# Nanobody variants against a Clonostachys YjgF-like protein

The nanobody covered a helical patch on a YjgF-like protein from Clonostachys, where nonpolar side chains lay between glutamates and a lysine. Every structure and every effect on binding described here came from computational prediction, not experiment.

Target sequence: MANESSNENFPGRSQLTDLGVGCFNAPGYSTTFAKFANLSNAVTVPANATIIHITGQLGVNDEGELVAGPAQQLLQAFLNVEKNLLAAGARHGWKSVYKCVAYHSPDLNEERLQIYAGLIKEFCGSNKPSQTSVTVPTLWLGAYIEITVEAVVG

Starting nanobody: QVQLQESGGGLVQAGDSLRLSCAASGREILPYVMGWFRQAPGKEREFVAGISWIGSRTHYADFVKGRFTISRDNVKNTVYLQMNSLKPEDTAVYYCAARRDTDITTDPEEYDYWGQGTQVTVSS

This is the structural model for those sequences.
Amino acid sequence: MANESSNENFPGRSQLTDLGVGCFNAPGYSTTFAKFANLSNAVTVPANATIIHITGQLGVNDEGELVAGPAQQLLQAFLNVEKNLLAAGARHGWKSVYKCVAYHSPDLNEERLQIYAGLIKEFCGSNKPSQTSVTVPTLWLGAYIEITVEAVVG
Amino acid sequence: QVQLQESGGGLVQAGDSLRLSCAASGREILPYVMGWFRQAPGKEREFVAGISWIGSRTHYADFVKGRFTISRDNVKNTVYLQMNSLKPEDTAVYYCAARRDTDITTDPEEYDYWGQGTQVTVSS
């Protein structure tokens, strides 16, 4: 009963829908914020899904060194997430992600937040995973960002 | 702050190919939508192609679709336009442009930074 009315403004089909993931927003503020931030306020995952958990990824190269520059380091963190998504069987990479948590260094500013949001849009496409972004006192190696995600195999 | 410099233009025959390059300096182009525009003599500047931050989205004007390919290399801070099967109608000055936003637009007034342009001339 409640599920039919609370999702009247829900966006159309996405890659997550094809994997059986439901994406929902309560009417009002949640719907407005979801459009603004390219996220879903609630997601459901089928009971028979194989779920991938990605360990927090820093923007490091293959030698384990932080990539220089905030934009390139953020991009590298996204690429490292994608690399491990593919290894775990999410054949469409970020388009299988239903939940994303980003930990930012304490010097986060508007420019870096906008870069992060733009990269979410680039990698997730029309998919709108649930999202949390917070700042923390320190990150390993002095990184700008650490990203952990949950995704569905498929 | 972003300085854009196009290269690769020239005089070619109809049917030939050219690759235009746009080298950026001053800032990384990663957080910019990049576009190519062109302006033929006596005509207004018109959109040719656009590419999102990492190339996950591209858009082409109807008149060049299928013949031209936009790409970018964010490590080299460079944007490219591969132009194949050139026609005399493609003769124009080609401009590289950058937009600090996530969406590709065909409206030149929405782009913040512009190069000086490179001349492409296609003879019959």

In the starting model, the binder's CDR1 lay near target Ala71, Gln72, Leu75 and Glu111, CDR2 gathered around target Glu122, and CDR3 reached target Glu111 and Lys121. Numbering is sequential along each chain and follows no antibody scheme. All mutations were in the binder, and each variant was built on and compared with the working design, meaning the best one so far.

## 1. S52T/W53R

In CDR2, Ser52 hydrogen-bonded to target Glu122. Trp53 lay against target Ile115, Gly118, Leu119 and Glu122, and also made a backbone hydrogen bond with that glutamate. When S52T/W53R was applied, predicted binding weakened sharply.

The variant could not be placed reliably on the target and was dropped. Losing the broad indole ring may have cost nonpolar contact, but the two mutations were not separated.

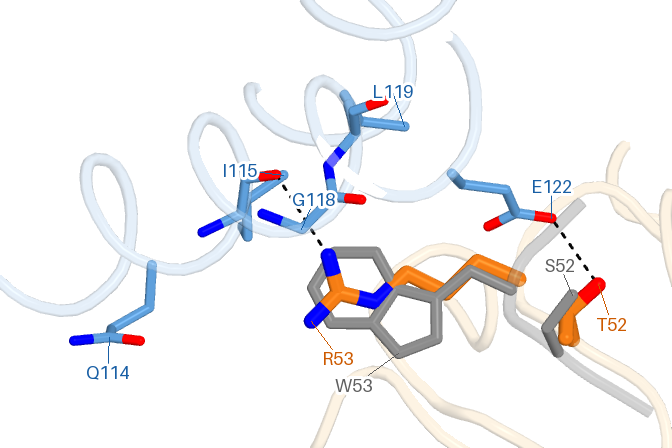
S52T/W53R near target Ile115, Gly118, Leu119 and Glu122, with old side chains in gray, new ones in orange and target residues in blue. Dashes in these pictures mark polar contacts in a single prediction; the description keeps to bonds found in a majority of the models.

## 2. T102W

Thr102, in CDR3, rested against target Lys121 and hydrogen-bonded to it. The computed verdict on T102W was a large loss.

No dependable binding mode emerged. Tryptophan lacks threonine's hydroxyl and is much bulkier, so it may have fitted poorly beside the lysine. Thr102 stayed.

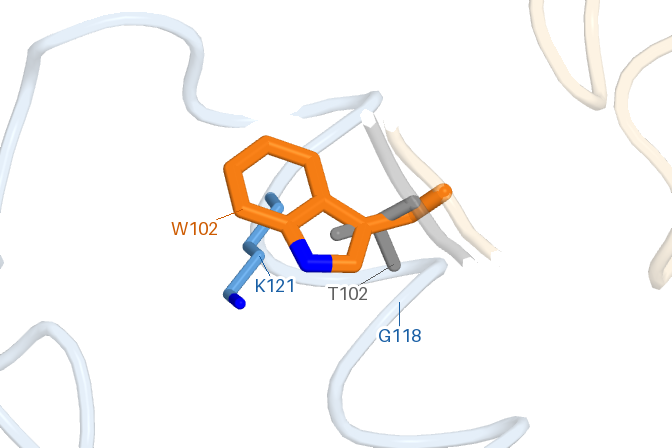
T102W beside target Gly118 and Lys121.

## 3. P31G/R100A/T102W

Pro31, in CDR1, only grazed target Ile115. In CDR3, Arg100 formed a salt bridge with target Glu111, and Thr102 met target Lys121. Relative to the working design, P31G/R100A/T102W was predicted to be highly detrimental.

The model found no convincing complex, and the variant was discarded. T102W had caused a large loss alone, so this result said little about the other two mutations.

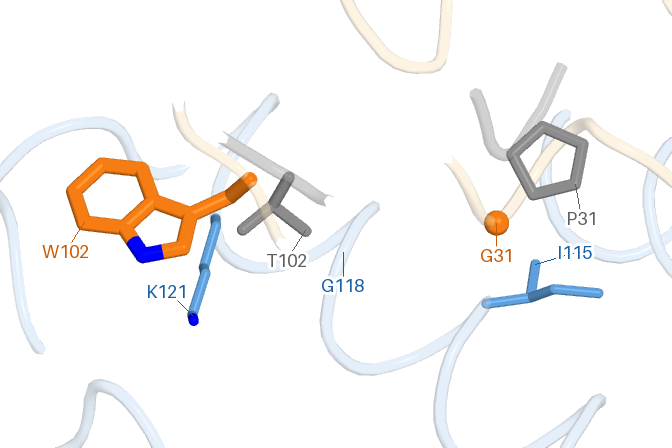
P31G and T102W with target Ile115, Gly118 and Lys121.

## 4. S52T/W53R/T102W

This variant replaced Ser52 and Trp53, at the target's Glu122 helix, together with Thr102, the partner of target Lys121. With all three mutations, the nanobody was expected to be a far looser partner.

Its placement was uncertain. Combining the changes of variants 1 and 2 rescued neither, and the starting sequence remained the working design.

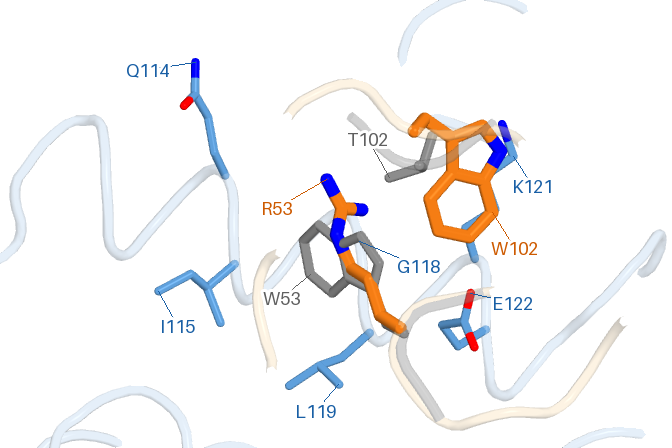
W53R and T102W, laid onto the earlier design's pose, with target Ile115, Gly118, Lys121 and Glu122.

## 5. P31G/S52T/W53R

Here the mutations removed Pro31's slight contact with target Ile115, replaced the Ser52 that bonded to target Glu122, and took Trp53's ring off target Ile115, Gly118 and Leu119. In terms of predicted binding, P31G/S52T/W53R was an improvement, and it became the working design.

Gly31 made a backbone hydrogen bond with target Gln114. Thr52 kept the bond to Glu122, while Arg53 lay over Gly118 and retained the backbone bond to Glu122. Binder Glu28 gained contact with target Ala71 and a backbone hydrogen bond with Glu111, and binder Arg27 now leaned on Glu111 without a salt bridge. Binder Leu30 lost target Leu75, and binder Ser56 lost its bond to the Glu122 backbone.

Only P31G distinguished this variant from variant 1, so it made the difference in this background. Proline restricts the backbone and has no amide hydrogen to donate, and glycine probably let CDR1 settle differently against the target. Whether S52T or W53R added anything remained unknown.

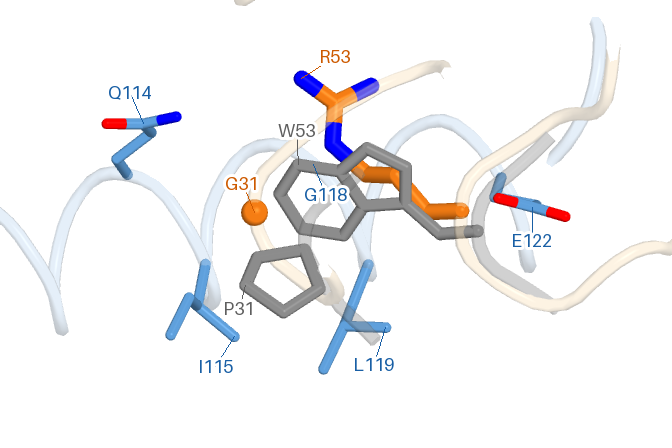
P31G and W53R with target Gln114, Ile115, Gly118 and Glu122.

## 6. G31S/I54R/T102H

Gly31 held the backbone bond to target Gln114, and Thr102 touched target Lys121. Ile54, in CDR2, nestled against target Glu122 and Phe123 and made a backbone hydrogen bond with Glu122. Modelled binding was greatly diminished by G31S/I54R/T102H.

No trustworthy pose was found, and the variant was set aside. Arginine may have brought charge to a spot suited to a nonpolar group, though either of the other mutations could have been responsible.

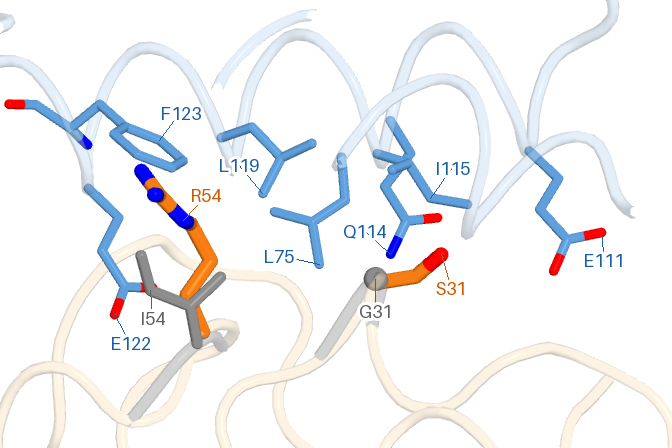
G31S and I54R, laid onto the earlier design's pose, with target Leu75, Gln114, Glu122 and Phe123.

## 7. S56Y

Ser56, in CDR2, sat against target Glu122 and hydrogen-bonded to it through both backbone and side chain. When S56Y was applied, predicted binding fell steeply.

The model could not settle on a complex. Tyrosine carries its hydroxyl at the far end of a ring, probably too far out to replace serine's short-range bond. Ser56 was retained.

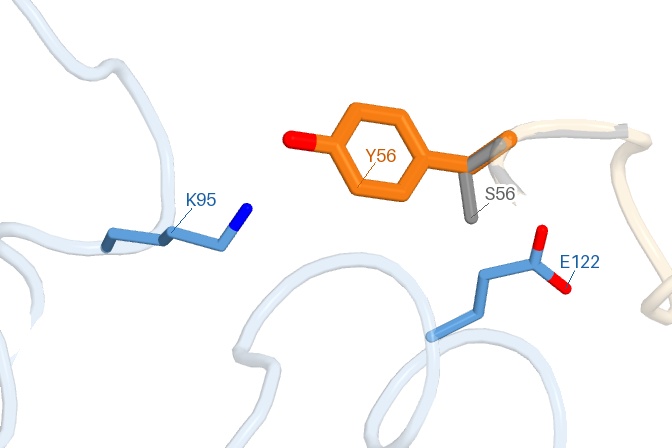
S56Y, laid onto the earlier design's pose, with target Lys95 and Glu122.

## 8. L30F/I54V/S56D

Leu30, in CDR1, touched target Ala71 and Ile115, Ile54 touched target Glu122 and Phe123, and Ser56 bonded to Glu122. For L30F/I54V/S56D, the computed verdict was a heavy loss.

The variant had no reliable pose and was not kept. Aspartate would have put negative charge beside the glutamate, phenylalanine added bulk, and valine shortened a nonpolar contact. Any of these might have mattered.

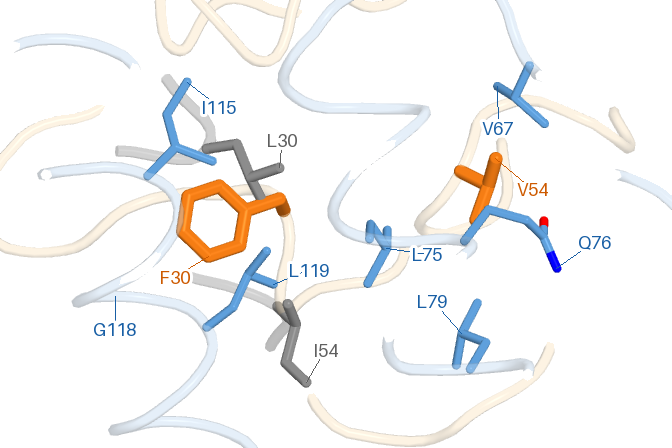
L30F and I54V with target Leu75, Ile115, Gly118 and Leu119.

## 9. G31R/I54P

Both original residues made backbone hydrogen bonds, Gly31 with target Gln114 and Ile54 with target Glu122. G31R/I54P was predicted to be strongly detrimental relative to the working design.

Its position on the target was unresolved, and it was dropped. Proline cannot donate a backbone hydrogen bond, and arginine would have reduced the freedom that glycine gave CDR1. The variant did not separate these possible causes.

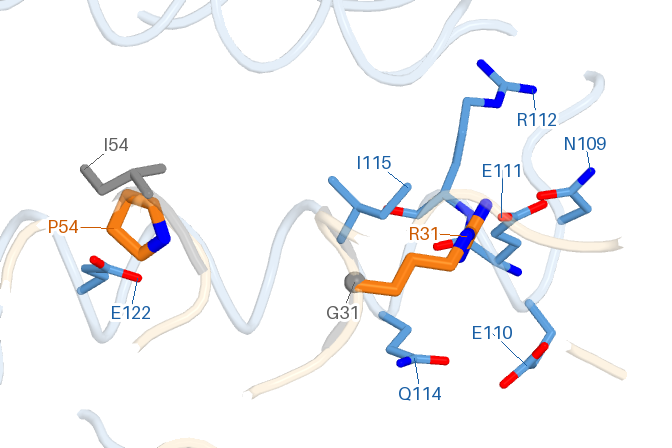
G31R/I54P, laid onto the earlier design's pose, with target Glu111, Gln114, Ile115 and Glu122.

## 10. R27N/S56Q

Arg27, in CDR1, leaned on target Glu111, and Ser56 bonded to target Glu122. With R27N/S56Q engineered in, the nanobody was expected to hold the target much more loosely.

No credible complex was obtained, so the working design stood. Asparagine removed a positive charge near an acidic surface, and glutamine may have been too long for position 56. Neither was tested alone.

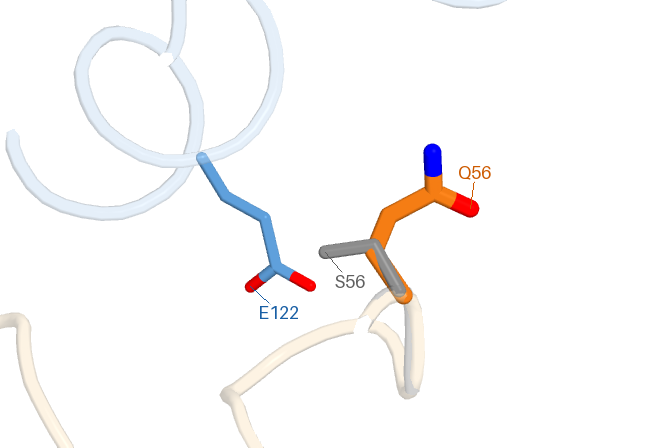
S56Q, laid onto the earlier design's pose, beside target Glu122.

## 11. R100A

In the working design, Arg100 formed a salt bridge with target Glu110 and lay along target Gln114, hydrogen-bonding to it. In terms of predicted binding, R100A was a step forward, and it was carried on.

Ala100 only brushed Gln114, while binder Leu30 regained contact with target Leu75. The lost contacts do not explain the gain. Exposed salt bridges often contribute little, and removing a long side chain may have let the neighbouring CDR1 seat better. The same mutation in variant 3 had been accompanied by T102W.

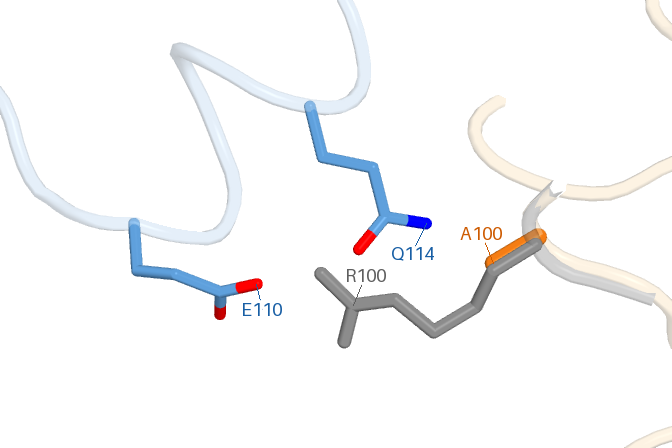
R100A with target Glu110 and Gln114.

## 12. L30I/I54M/A100V

Leu30 now sat among target Ala71, Leu75, Ile115 and Leu119. Ile54 met target Glu122 and Phe123, and Ala100 was at the fringe of target Gln114. Computed binding was severely diminished by L30I/I54M/A100V.

The variant could not be positioned with confidence and was discarded. All three replacements were nonpolar, which suggested that shape mattered at one or more of these positions.

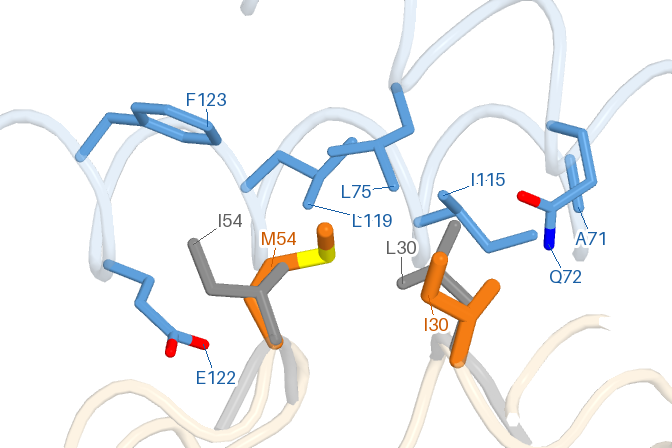
L30I and I54M, laid onto the earlier design's pose, with target Ala71, Leu75, Ile115, Leu119 and Phe123.

## 13. R53K

Arg53 covered target Gly118 and made a backbone hydrogen bond with target Glu122. When R53K was applied, predicted binding weakened greatly, so Arg53 stayed.

Lys53 kept both interactions, and binder Glu28 even gained contact with target Glu111, so the contacts did not account for the loss. Positive charge was evidently not enough. Arginine's flat guanidinium group may have covered the helix at Gly118 better than lysine's narrow tip.

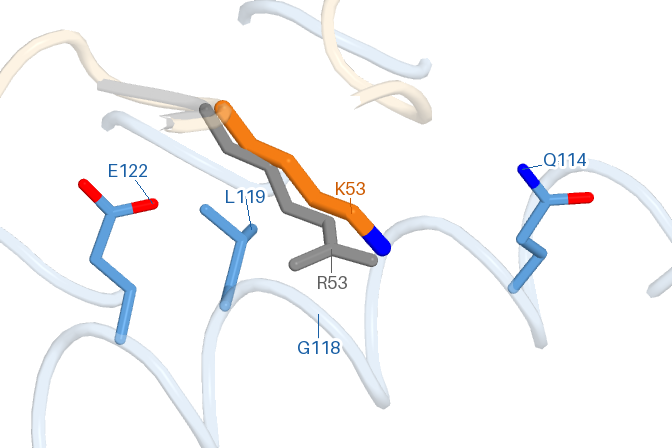
R53K with target Gln114, Gly118, Leu119 and Glu122.

## 14. R53H/T58I

Arg53 lay over target Gly118 with its backbone bonded to Glu122, whereas Thr58, also in CDR2, had no lasting contact with the target. The computed verdict on R53H/T58I was a gain, and it became the working design.

His53 kept the backbone bond and rested against both Gly118 and Glu122. Ile58 remained off the interface. Binder Leu30 lost target Leu75, Ser56 lost its close fit against Glu122, and framework Asn74 lost a backbone hydrogen bond with target Gln72.

A compact, flat ring may suit the surface left open by a glycine. However, Ile58 could have acted indirectly on the loop, so neither mutation could be credited alone.

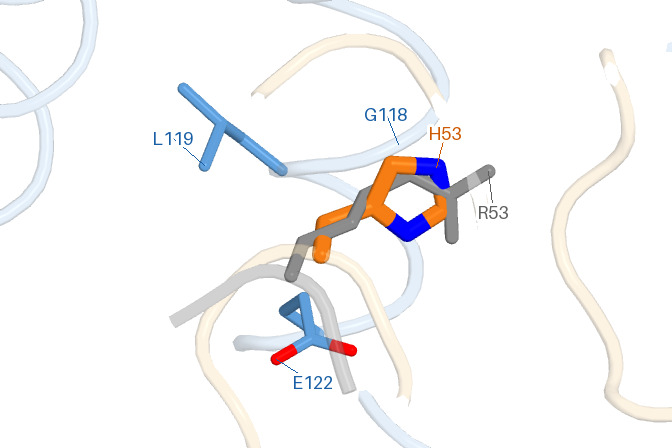
R53H with target Gly118, Leu119 and Glu122.

## 15. G55T

Gly55, in the CDR2 turn, made a backbone hydrogen bond with target Glu122. Relative to the working design, G55T was predicted to be very damaging to binding.

The model gave no dependable pose. Glycine allows backbone angles that are unfavourable for a β-branched residue, so threonine probably distorted the turn around the glutamate. Gly55 was kept.

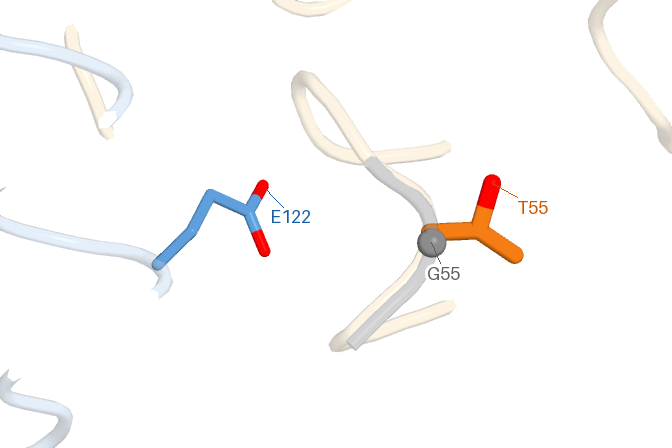
G55T beside target Glu122.

## The final design

Variant 14 was the best overall. It differed from the start by P31G/S52T/W53H/T58I/R100A, had a confidently modelled interface, and was predicted to bind far better.

Final nanobody: QVQLQESGGGLVQAGDSLRLSCAASGREILGYVMGWFRQAPGKEREFVAGITHIGSRIHYADFVKGRFTISRDNVKNTVYLQMNSLKPEDTAVYYCAARADTDITTDPEEYDYWGQGTQVTVSS

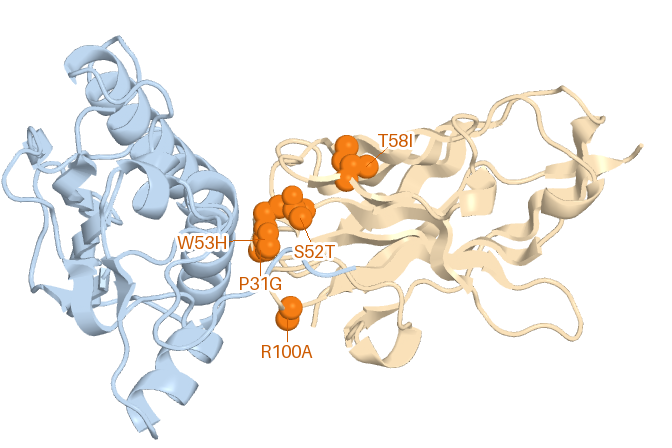
The whole final complex, with the target in pale blue, the binder in pale orange and side chains that differ from the start as orange spheres.

## What the predictions favored

Target Glu122 was the centre of the interface. The binder's CDR2 held it with the hydroxyls of Thr52 and Ser56, backbone hydrogen bonds from residues 53 to 56, and a salt bridge from Arg57. The predictions favored glycine at 55 and serine at 56. At 53, the best design had a flat histidine over target Gly118.

Nonpolar contact came from binder Ile54, against target Leu75 and Phe123, and binder Leu30, against target Ala71 and Ile115. Every variant that altered either fared much worse, though always with other mutations present.

Elsewhere in CDR1, the predictions favored glycine at 31, whose backbone bonded to target Gln114. Binder Tyr32 also lay against Gln114, Glu28 met target Ala71 and Glu111, and Arg27 paired with target Glu110. In CDR3, they favored small residues: alanine over arginine at 100, and threonine at 102 beside target Lys121.

The clearest changes to avoid, each predicted to be costly on its own, were lysine at 53, threonine at 55, tyrosine at 56 and tryptophan at 102.